How does an antibody hold a site where hydrophobic helix side chains lie among lysines, next to loops that offer a tyrosine ring and backbone groups? It must cover nonpolar surface without stranding polar atoms. The target here is a DUF2384 domain-containing protein from the Bacteroidota/Chlorobiota group.

Target sequence: MNYASWDLSTAAAKISKGLPLRILTDIQKRLELSNTELAEAISIPVRTLARRRNEKRLSPTESERAWRIARLIDRAAEVLGGEEKARKWMKGPNYALGNVSPIEMAKTEPGTEIVEQLLGQIEHGIPV

Starting antibody Fv: VH: QVQLQQSGAELVRPGTSVKISCKASGYTFTKYFIGWVKQRPGHGLEWIGDINPGNGRINYNEKFKGKATLTADTSSSTAYMQLSSLTSEDSAVYFCATVGLALSYWGQGTTLTVSS VL: DIQMTQSSSSFSVSLGDRTTITCKASEDIIILLAWFQQKPGNAPRLLISGANKLQTGVPSRFSGSGSGKDYTLSITSLQTEDVATYYCQQGLRSPGTFGGGTKLEIK

This is the structural model for those sequences.
Amino acid sequence: MNYASWDLSTAAAKISKGLPLRILTDIQKRLELSNTELAEAISIPVRTLARRRNEKRLSPTESERAWRIARLIDRAAEVLGGEEKARKWMKGPNYALGNVSPIEMAKTEPGTEIVEQLLGQIEHGIPV
Amino acid sequence: QVQLQQSGAELVRPGTSVKISCKASGYTFTKYFIGWVKQRPGHGLEWIGDINPGNGRINYNEKFKGKATLTADTSSSTAYMQLSSLTSEDSAVYFCATVGLALSYWGQGTTLTVSS
Amino acid sequence: DIQMTQSSSSFSVSLGDRTTITCKASEDIIILLAWFQQKPGNAPRLLISGANKLQTGVPSRFSGSGSGKDYTLSITSLQTEDVATYYCQQGLRSPGTFGGGTKLEIK
């Protein structure tokens, strides 16, 4: 599923119902994260992550956090030209972000907006 | 329109300090980093560092730590670079530029001559 | 630090010809590469960001390409106003290092 393709009302509806656990395995696989790193990226305790593996769906709050990360990965892959480039970019410190990685920035919604703007600037060549 | 206006040329003696200003207009000053670049004949362009005027965060090229000090004054929309303990190696043209993906809008440059 | 290498320090090229300037990064910079033009007495001018995104007001005879470690600036149909020094800069990590520059001259 391309998570960046959801319009906002579709995303809101799906998040409110709770997203399937597949989104976490997608994120973990695409970014090559350990379980600890995945828990940090989504801002949930490792114990909560372990418990969710026995369940079918994330909570709405967990779903929103997961969707933010998954959407950025999709956008980065599109803009930068592939999964490997997106992974490197999402995980590495970034000059335009003050040496903070995009995945670290994306732990908050304002940080996610900053990363979205940066990807837009890369895509369209706008220097601001 | 975005504009960066730098202070004028400086002629100074070794061992002193100098402060170069970069006044921004035409955009929200706190929105973009201000970067500083050194250019000597035969040495090309060297990035010195940048400052986020919105939160005061600074990134220095390790080569310039202890030499350059970056500050910003949001009330005057002005960034500053102080160069200390000047030597002839510090004689150069210094530029400020707005930092987004790249150094987009540049000041006119400030020529510093360090002469005994 | 990421080293940026421009292997040629100067070229002599005929008017109207196509020329290319290369830039190599010491590590993968994805596509976060900018090209600048500088004429004597002036500040550098941003030509291309993100490896291939031409900036507003830059003539279409300029183009950029590359990814990973290897990048190229191309100028087709060279004009007299294109006589300048060209620099690349990586934008992935601090410090945002520049290449050594390539001076373009007319034969």
């Amino acid at each position: 599923m391309n998570y960046a393709s959801w319009d906002l009302s579709t995303a809101a509806a799906k998040i409110s119902k709770g997203l399937p656990l597949r989104i976490l395995t997608d994120i973990q696989k695409r970014l090559e994260l350990s379980n600890t790193e995945l828990a940090e990226a989504i801002s949930i305790p490792v114990r909560t992550l372990a418990r969710r593996r026995n369940e079918k769906r994330l909570s709405p709050t967990e779903s929103e956090r997961a969707w933010r990360i998954a959407r950025l990965i999709d956008r980065a892959a599109e803009v930068l030209g592939g999964e490997e480039k997106a992974r490197k970019w999402m995980k590495g410190p970034n000059y335009a972000l003050g040496n903070v990685s995009p995945i670290e920035m994306a732990k908050t919604e304002p940080g996610t907006e900053i990363v979205e703007q940066l990807l837009g600037q890369i895509e369209h060549g706008i220097p601001v | 329109q975005v504009q960066l206006q730098q202070s004028g040329a400086e002629l100074v003696r070794p061992g002193t300090s100098v402060k170069i200003s970069c006044k921004a207009s035409g955009y929200t000053f706190t929105k973009y980093f201000i970067g500083w670049v050194k250019q000597r004949p035969g040495h090309g362009l060297e990035w010195i560092g940048d400052i986020n005027p919105g939160n005061g965060r600074i990134n220095y090229n390790e080569k310039f730590k202890g030499k350059a000090t970056l500050t910003a004054d949001t009330s005057s929309s002005t960034a500053y670079m102080q160069l200390s303990s000047l030597t002839s190696e510090d004689s150069a043209v210094y530029f400020c530029a707005t930092v987004g993906l790249a150094l987009s809008y540049w000041g006119q440059g400030t020529t510093l001559t360090v002469s005994s | 630090d990421i080293q940026m290498t421009q292997s040629s320090s100067s070229f002599s090229v005929s008017l109207g010809d196509r020329t290319t300037i290369t830039c190599k990064a010491s590590e993968d910079i994805i596509i976060l590469l900018a090209w600048f033009q500088q004429k004597p007495g002036n500040a550098p001018r941003l030509l291309i960001s993100g490896a291939n995104k031409l900036q507003t007001g830059v003539p279409s005879r300029f183009s950029g390409s590359g990814s990973g470690k290897d990048y190229t600036l191309s100028i087709t149909s060279l004009q007299t106003e294109d006589v300048a020094t060209y620099y690349c800069q990586q934008g992935l990590r601090s410090p945002g290092t520049f290449g050594g520059g390539t001076k373009l001259e007319i034969k």

All structures and outcomes here are computed, and none comes from a binding measurement. Numbering is sequential along each chain. Binder residues carry VH or VL, and unmarked residues are the target's. Each variant is built on the best design so far, called the template.

## VL position 30

For predicted binding, is VL Ile30 to Gln an improvement or a regression over the template? A large regression. In CDR-L1, the isoleucine rests against Leu80, Lys85, Lys88 and Trp89, whereas the variant has no reliable pose. A polar amide probably suits this patch poorly, since even lysine stems are hydrocarbon.

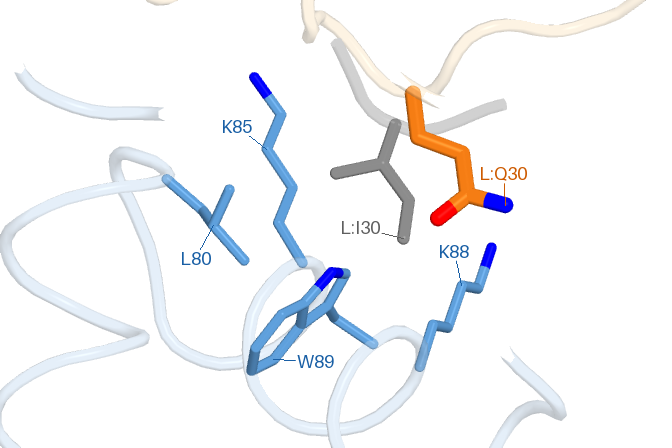
VL Ile30 to Gln beside Leu80, Lys85, Lys88 and Trp89, with the old side chain gray, the new orange and target residues blue. In every panel, a dashed line is a polar contact in that particular model; the description keeps to bonds found in a majority of the models.

## VL position 94

Is predicted binding gained or reduced with VL Ser94 to Asp? Reduced. This CDR-L3 serine lies against Tyr95. Aspartate keeps that contact and hydrogen-bonds to Asn99, but VL Ile30 loses Lys88. The cost of partly burying a charge may outweigh the new bond.

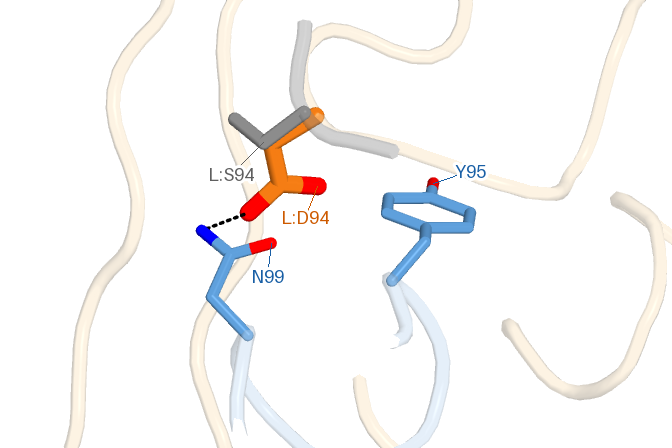
VL Ser94 to Asp beside Tyr95 and Asn99.

## VH positions 99 and 103

Is VH Val99 to Arg with VH Leu103 to Ile a predicted upgrade? Yes, and the variant becomes the template. Both sit in CDR-H3. Valine only leans on Tyr95, while arginine also hydrogen-bonds to its backbone. Neither residue at VH 103 steadily touches the target, so arginine is the likelier contributor, though the replacements are not separated.

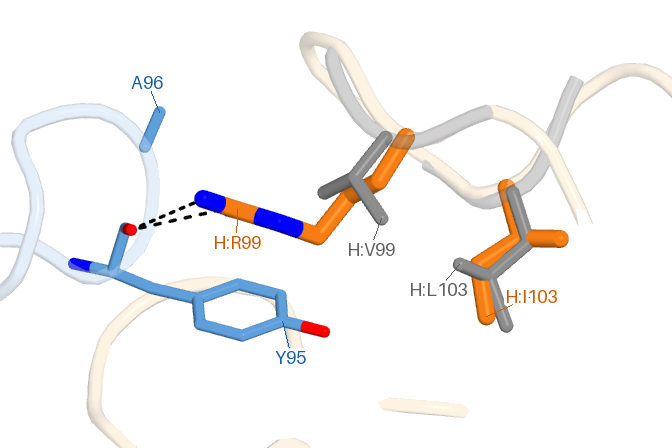
VH Val99 to Arg and VH Leu103 to Ile, with Tyr95 and Ala96.

## VH 104 and VL 53

Does VH Ser104 to Asp with VL Lys53 to Arg improve on the template or regress? It is predicted to regress sharply. The CDR-H3 serine has no steady contact in this template, and the CDR-L2 lysine lies against Glu123 and Gly125. The variant cannot be placed confidently, leaving it unclear whether the added charge or the bulkier cation is responsible.

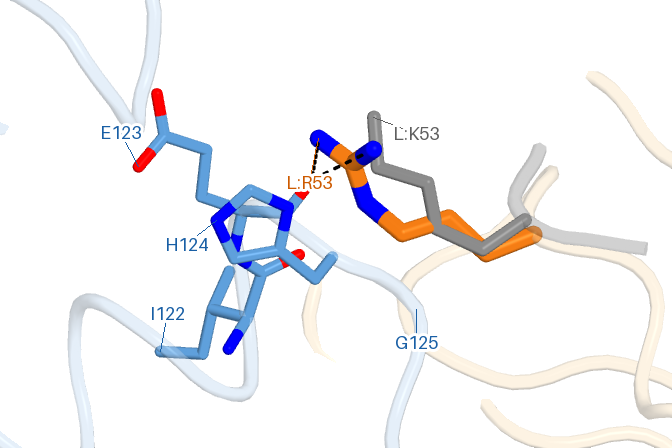
VL Lys53 to Arg beside Ile122, Glu123, His124 and Gly125.

## VL position 93

Does VL Arg93 to Lys gain or lose modelled binding? It loses. Both side chains are positive, and both only graze Pro93 and Tyr95 from CDR-L3, so the contacts do not explain the difference.

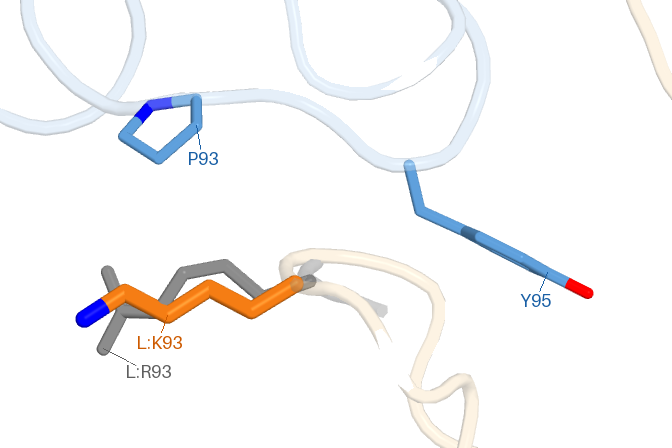
VL Arg93 to Lys beside Pro93 and Tyr95.

## VL position 91

Is VL Gly91 to Gln an upgrade for computed binding? Yes, and it is carried forward. Glycine hardly reaches Tyr95, but glutamine packs against it, plausibly filling a gap between CDR-L3 and the tyrosine. VL Asp28 also moves its salt bridge from Lys88 to Lys85 and forms a backbone hydrogen bond with Lys88.

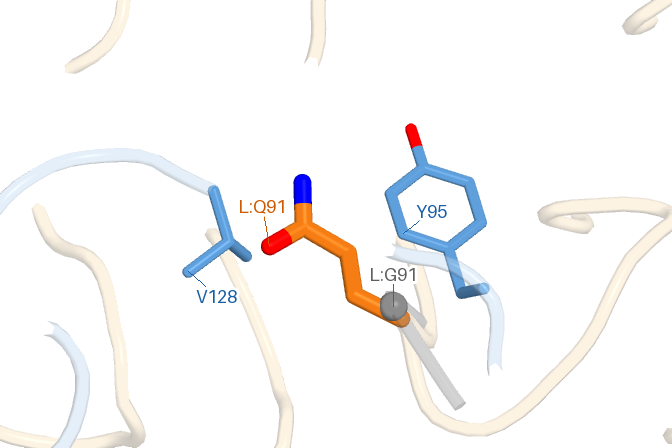
VL Gly91 to Gln with Tyr95 and Val128.

## VH 99 and VL 28

In the prediction, is VH Arg99 to Glu with VL Asp28 to Tyr an improvement or a regression? A large regression, with no dependable pose. Glutamate cannot donate arginine's hydrogen bond to the Tyr95 backbone, and tyrosine in CDR-L1 lacks the charge that pairs with Lys85. Either loss could matter.

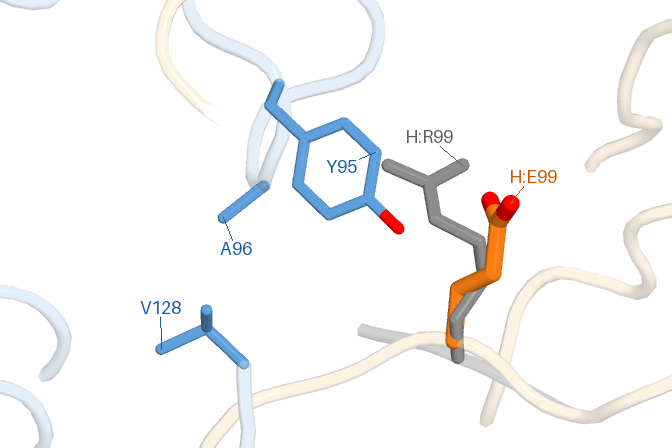
VH Arg99 to Glu, laid onto the earlier design's pose, with Tyr95, Ala96 and Val128.

## VH 99 and VL 96

Is expected binding gained or reduced with VH Arg99 to Gly and VL Gly96 to Lys? Reduced. The CDR-L3 lysine packs against Tyr95, which the old glycine only brushes, and VH Asp50 gains a hydrogen bond to it. However, VH Gly99 merely skims Pro127, VL Gln91 loses Tyr95, and VL Asp28 returns its salt bridge to Lys88. The lysine apparently cannot stand in for the arginine, and may itself crowd the site.

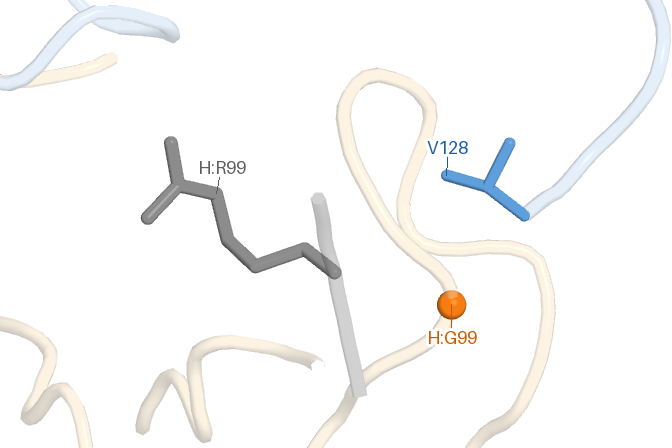
VH Arg99 to Gly near Val128, with the old binder laid onto the new pose.

## VL position 92

Is VL Leu92 to Ile a predicted upgrade over the template? No, it is a steep downgrade. Both form the same backbone-to-backbone hydrogen bond with Tyr95, while VL Asp28 trades its backbone bond with Lys88 for a salt bridge. These contacts hardly explain so large a drop. Branching closer to the backbone may strain CDR-L3.

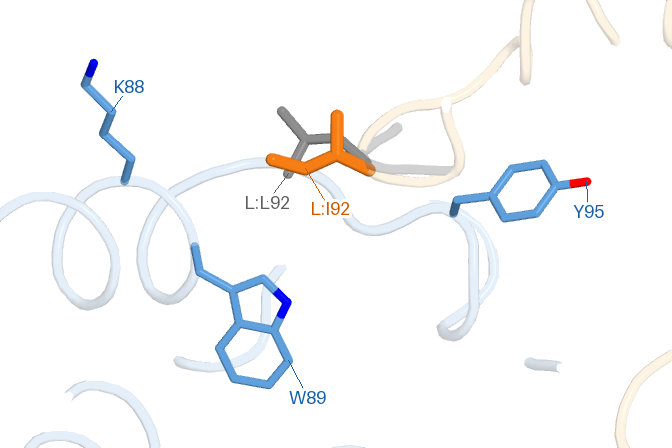
VL Leu92 to Ile with Lys88, Trp89 and Tyr95.

## VH positions 59 and 99

Is VH Asn59 to Lys with VH Arg99 to Trp an improvement or a regression in modelled binding? A severe regression. In the template, the CDR-H2 asparagine hydrogen-bonds to the Gly98 backbone and the arginine to that of Tyr95. The variant finds no trustworthy pose. A longer lysine and a rigid indole may both miss those partners, but their effects cannot be told apart.

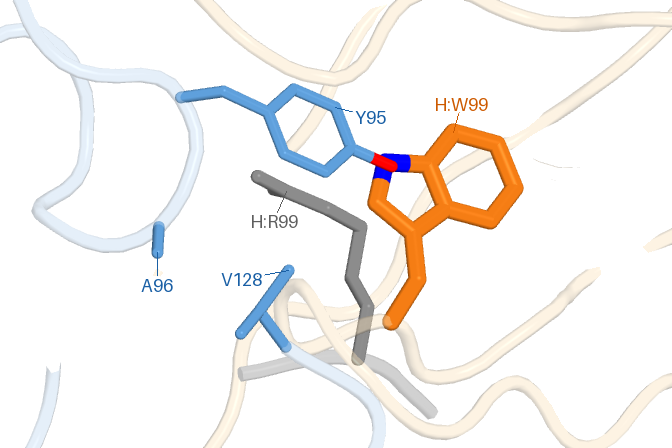
VH Arg99 to Trp, laid onto the earlier design's pose, with Tyr95, Ala96 and Val128.

## VL position 96

Is computed binding gained or reduced with VL Gly96 to Ala? Gained, so the alanine joins the template. Its methyl group turns a glancing touch on Tyr95 into packing, and the framework residue VH Trp47 now meets Tyr95 too. A small nonpolar group seems to complete the enclosure without displacing its neighbours.

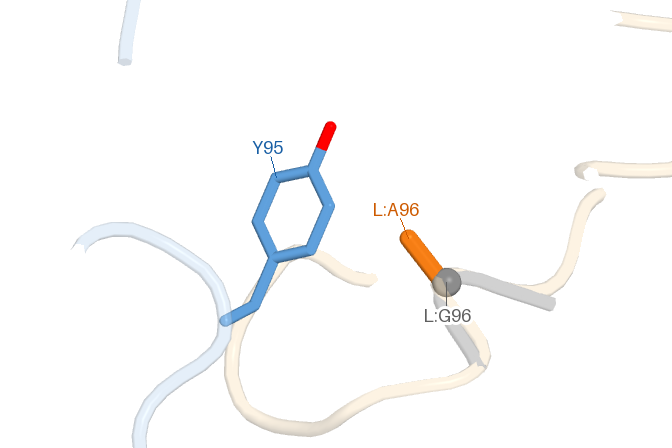
VL Gly96 to Ala beside Tyr95.

## VL position 94 again

Is VL Ser94 to Pro an upgrade in the prediction? No, it is a large downgrade. Serine here only lightly touches Tyr95 and Asn99, yet the proline variant has no convincing pose. Proline restricts the backbone and removes its NH, which could distort CDR-L3.

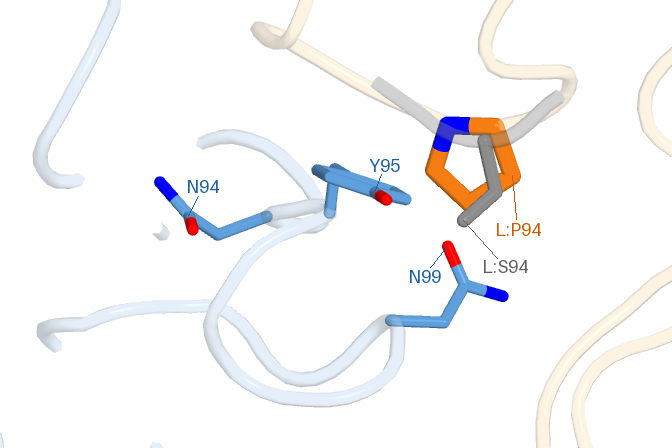
VL Ser94 to Pro, laid onto the earlier design's pose, with Asn94, Tyr95 and Asn99.

## VH positions 101 and 102

For predicted binding, is VH Leu101 to His with VH Ala102 to Ser an improvement or a regression? An improvement, and both are kept. The old CDR-H3 residues just brush Ile126 and Pro127. Histidine packs against Leu118, Gln121, Ile122 and Pro127 and hydrogen-bonds to the Ile126 backbone. Serine also lies against Pro127, and both new residues pair their backbones with it.

Nearby, VH Ser104 reaches Val128, VH Asn59 bonds to Asn99, and VH Arg99 exchanges a hydrogen bond to Tyr95 for one to the Ala96 backbone, while still holding the Tyr95 backbone. Together, the replacements seem to secure the target's C-terminal tail.

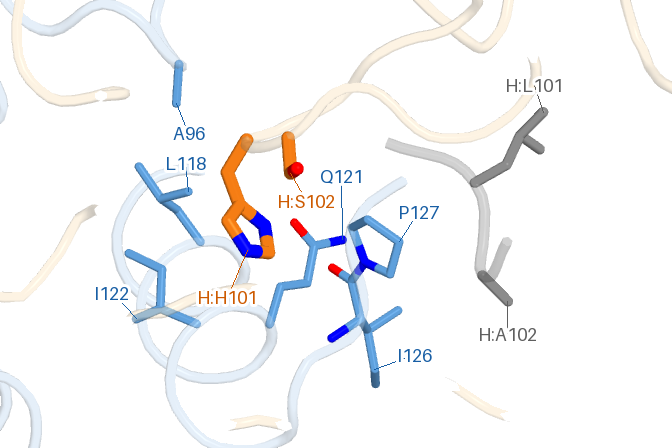
VH Leu101 to His and VH Ala102 to Ser with Ala96, Leu118, Gln121, Ile122, Ile126 and Pro127, the old binder laid onto the new pose.

## VL positions 30 and 94

Does modelled binding rise or fall with VL Ile30 to Lys and VL Ser94 to Tyr? It falls steeply, and no pose is credible. Lysine would put a positive charge beside Lys85 and Lys88, where isoleucine covers Leu80 and Trp89. Tyrosine adds bulk where serine now hydrogen-bonds to Asn99. Either could be to blame.

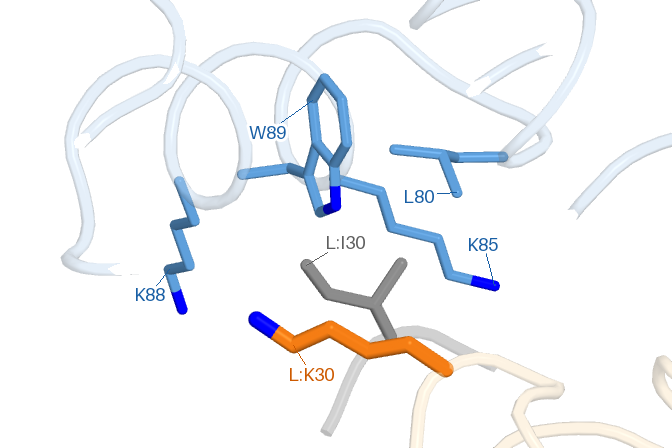
VL Ile30 to Lys beside Leu80, Lys85, Lys88 and Trp89.

## VH 99 and VL 91

Is VH Arg99 to Ile with VL Gln91 to Trp an expected upgrade? No, it is a large downgrade. Both still pack against Tyr95, which also gains contacts with VH Asp50 and VL Ser94. But isoleucine cannot make arginine's bonds to the Tyr95 and Ala96 backbones. VH Gly100 and VH Ser102 also lose their backbone bonds to Pro127, and VH His101 leaves Leu118. Packing on the tyrosine seems unable to compensate for a loosened CDR-H3.

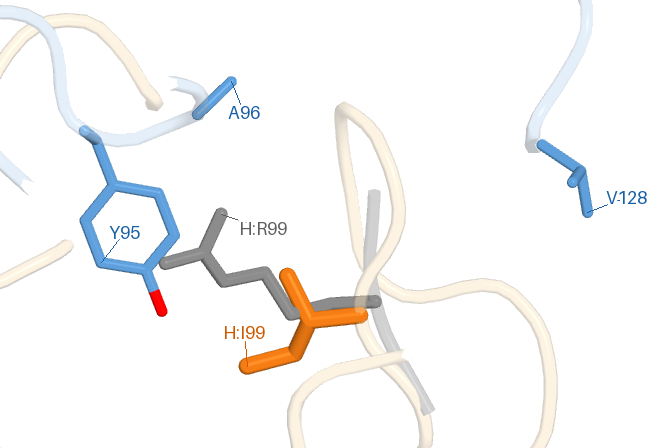
VH Arg99 to Ile with Tyr95, Ala96 and Val128.

## What the target favors

The best design carries VH Arg99, His101, Ser102 and Ile103 with VL Gln91 and Ala96. It is predicted to bind far better than the start, with a confidently modelled interface.

Its sequence: VH: QVQLQQSGAELVRPGTSVKISCKASGYTFTKYFIGWVKQRPGHGLEWIGDINPGNGRINYNEKFKGKATLTADTSSSTAYMQLSSLTSEDSAVYFCATRGHSISYWGQGTTLTVSS VL: DIQMTQSSSSFSVSLGDRTTITCKASEDIIILLAWFQQKPGNAPRLLISGANKLQTGVPSRFSGSGSGKDYTLSITSLQTEDVATYYCQQQLRSPATFGGGTKLEIK

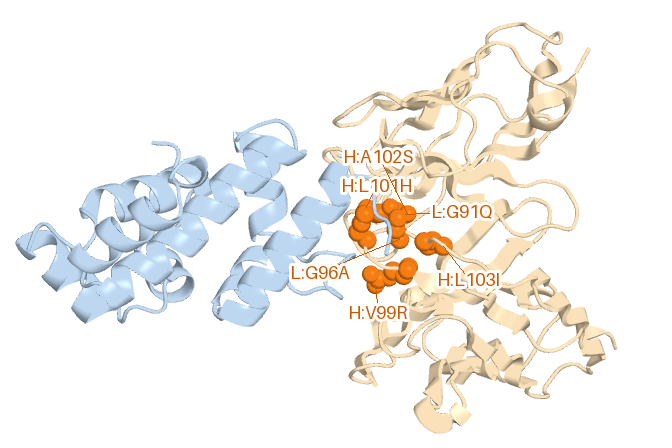
The whole final complex, with the target pale blue, the binder pale orange and side chains that differ from the start as orange spheres.

The predictions favor enclosing Tyr95 with a medium side chain at VL 91, a small one at VL 96, and an arginine at VH 99 that both packs and hydrogen-bonds to the target's backbone. At the tail, they favor VH His101 with VH Ser102, combining a polar ring against Leu118 and Ile122 with backbone bonds to Pro127. The Leu80 and Trp89 patch suits hydrophobic VL Ile30, with acidic VL Glu27 and VL Asp28 meeting the neighbouring lysines.

They disfavor polar or charged residues at VL 30, and aspartate, proline or tyrosine in place of VL Ser94. Every variant that removes VH Arg99 fares worse, although each carries a second replacement, as do the lysine at VL 30 and the tyrosine at VL 94. Even the conservative swaps of VL Leu92 to Ile and VL Arg93 to Lys are predicted to weaken binding.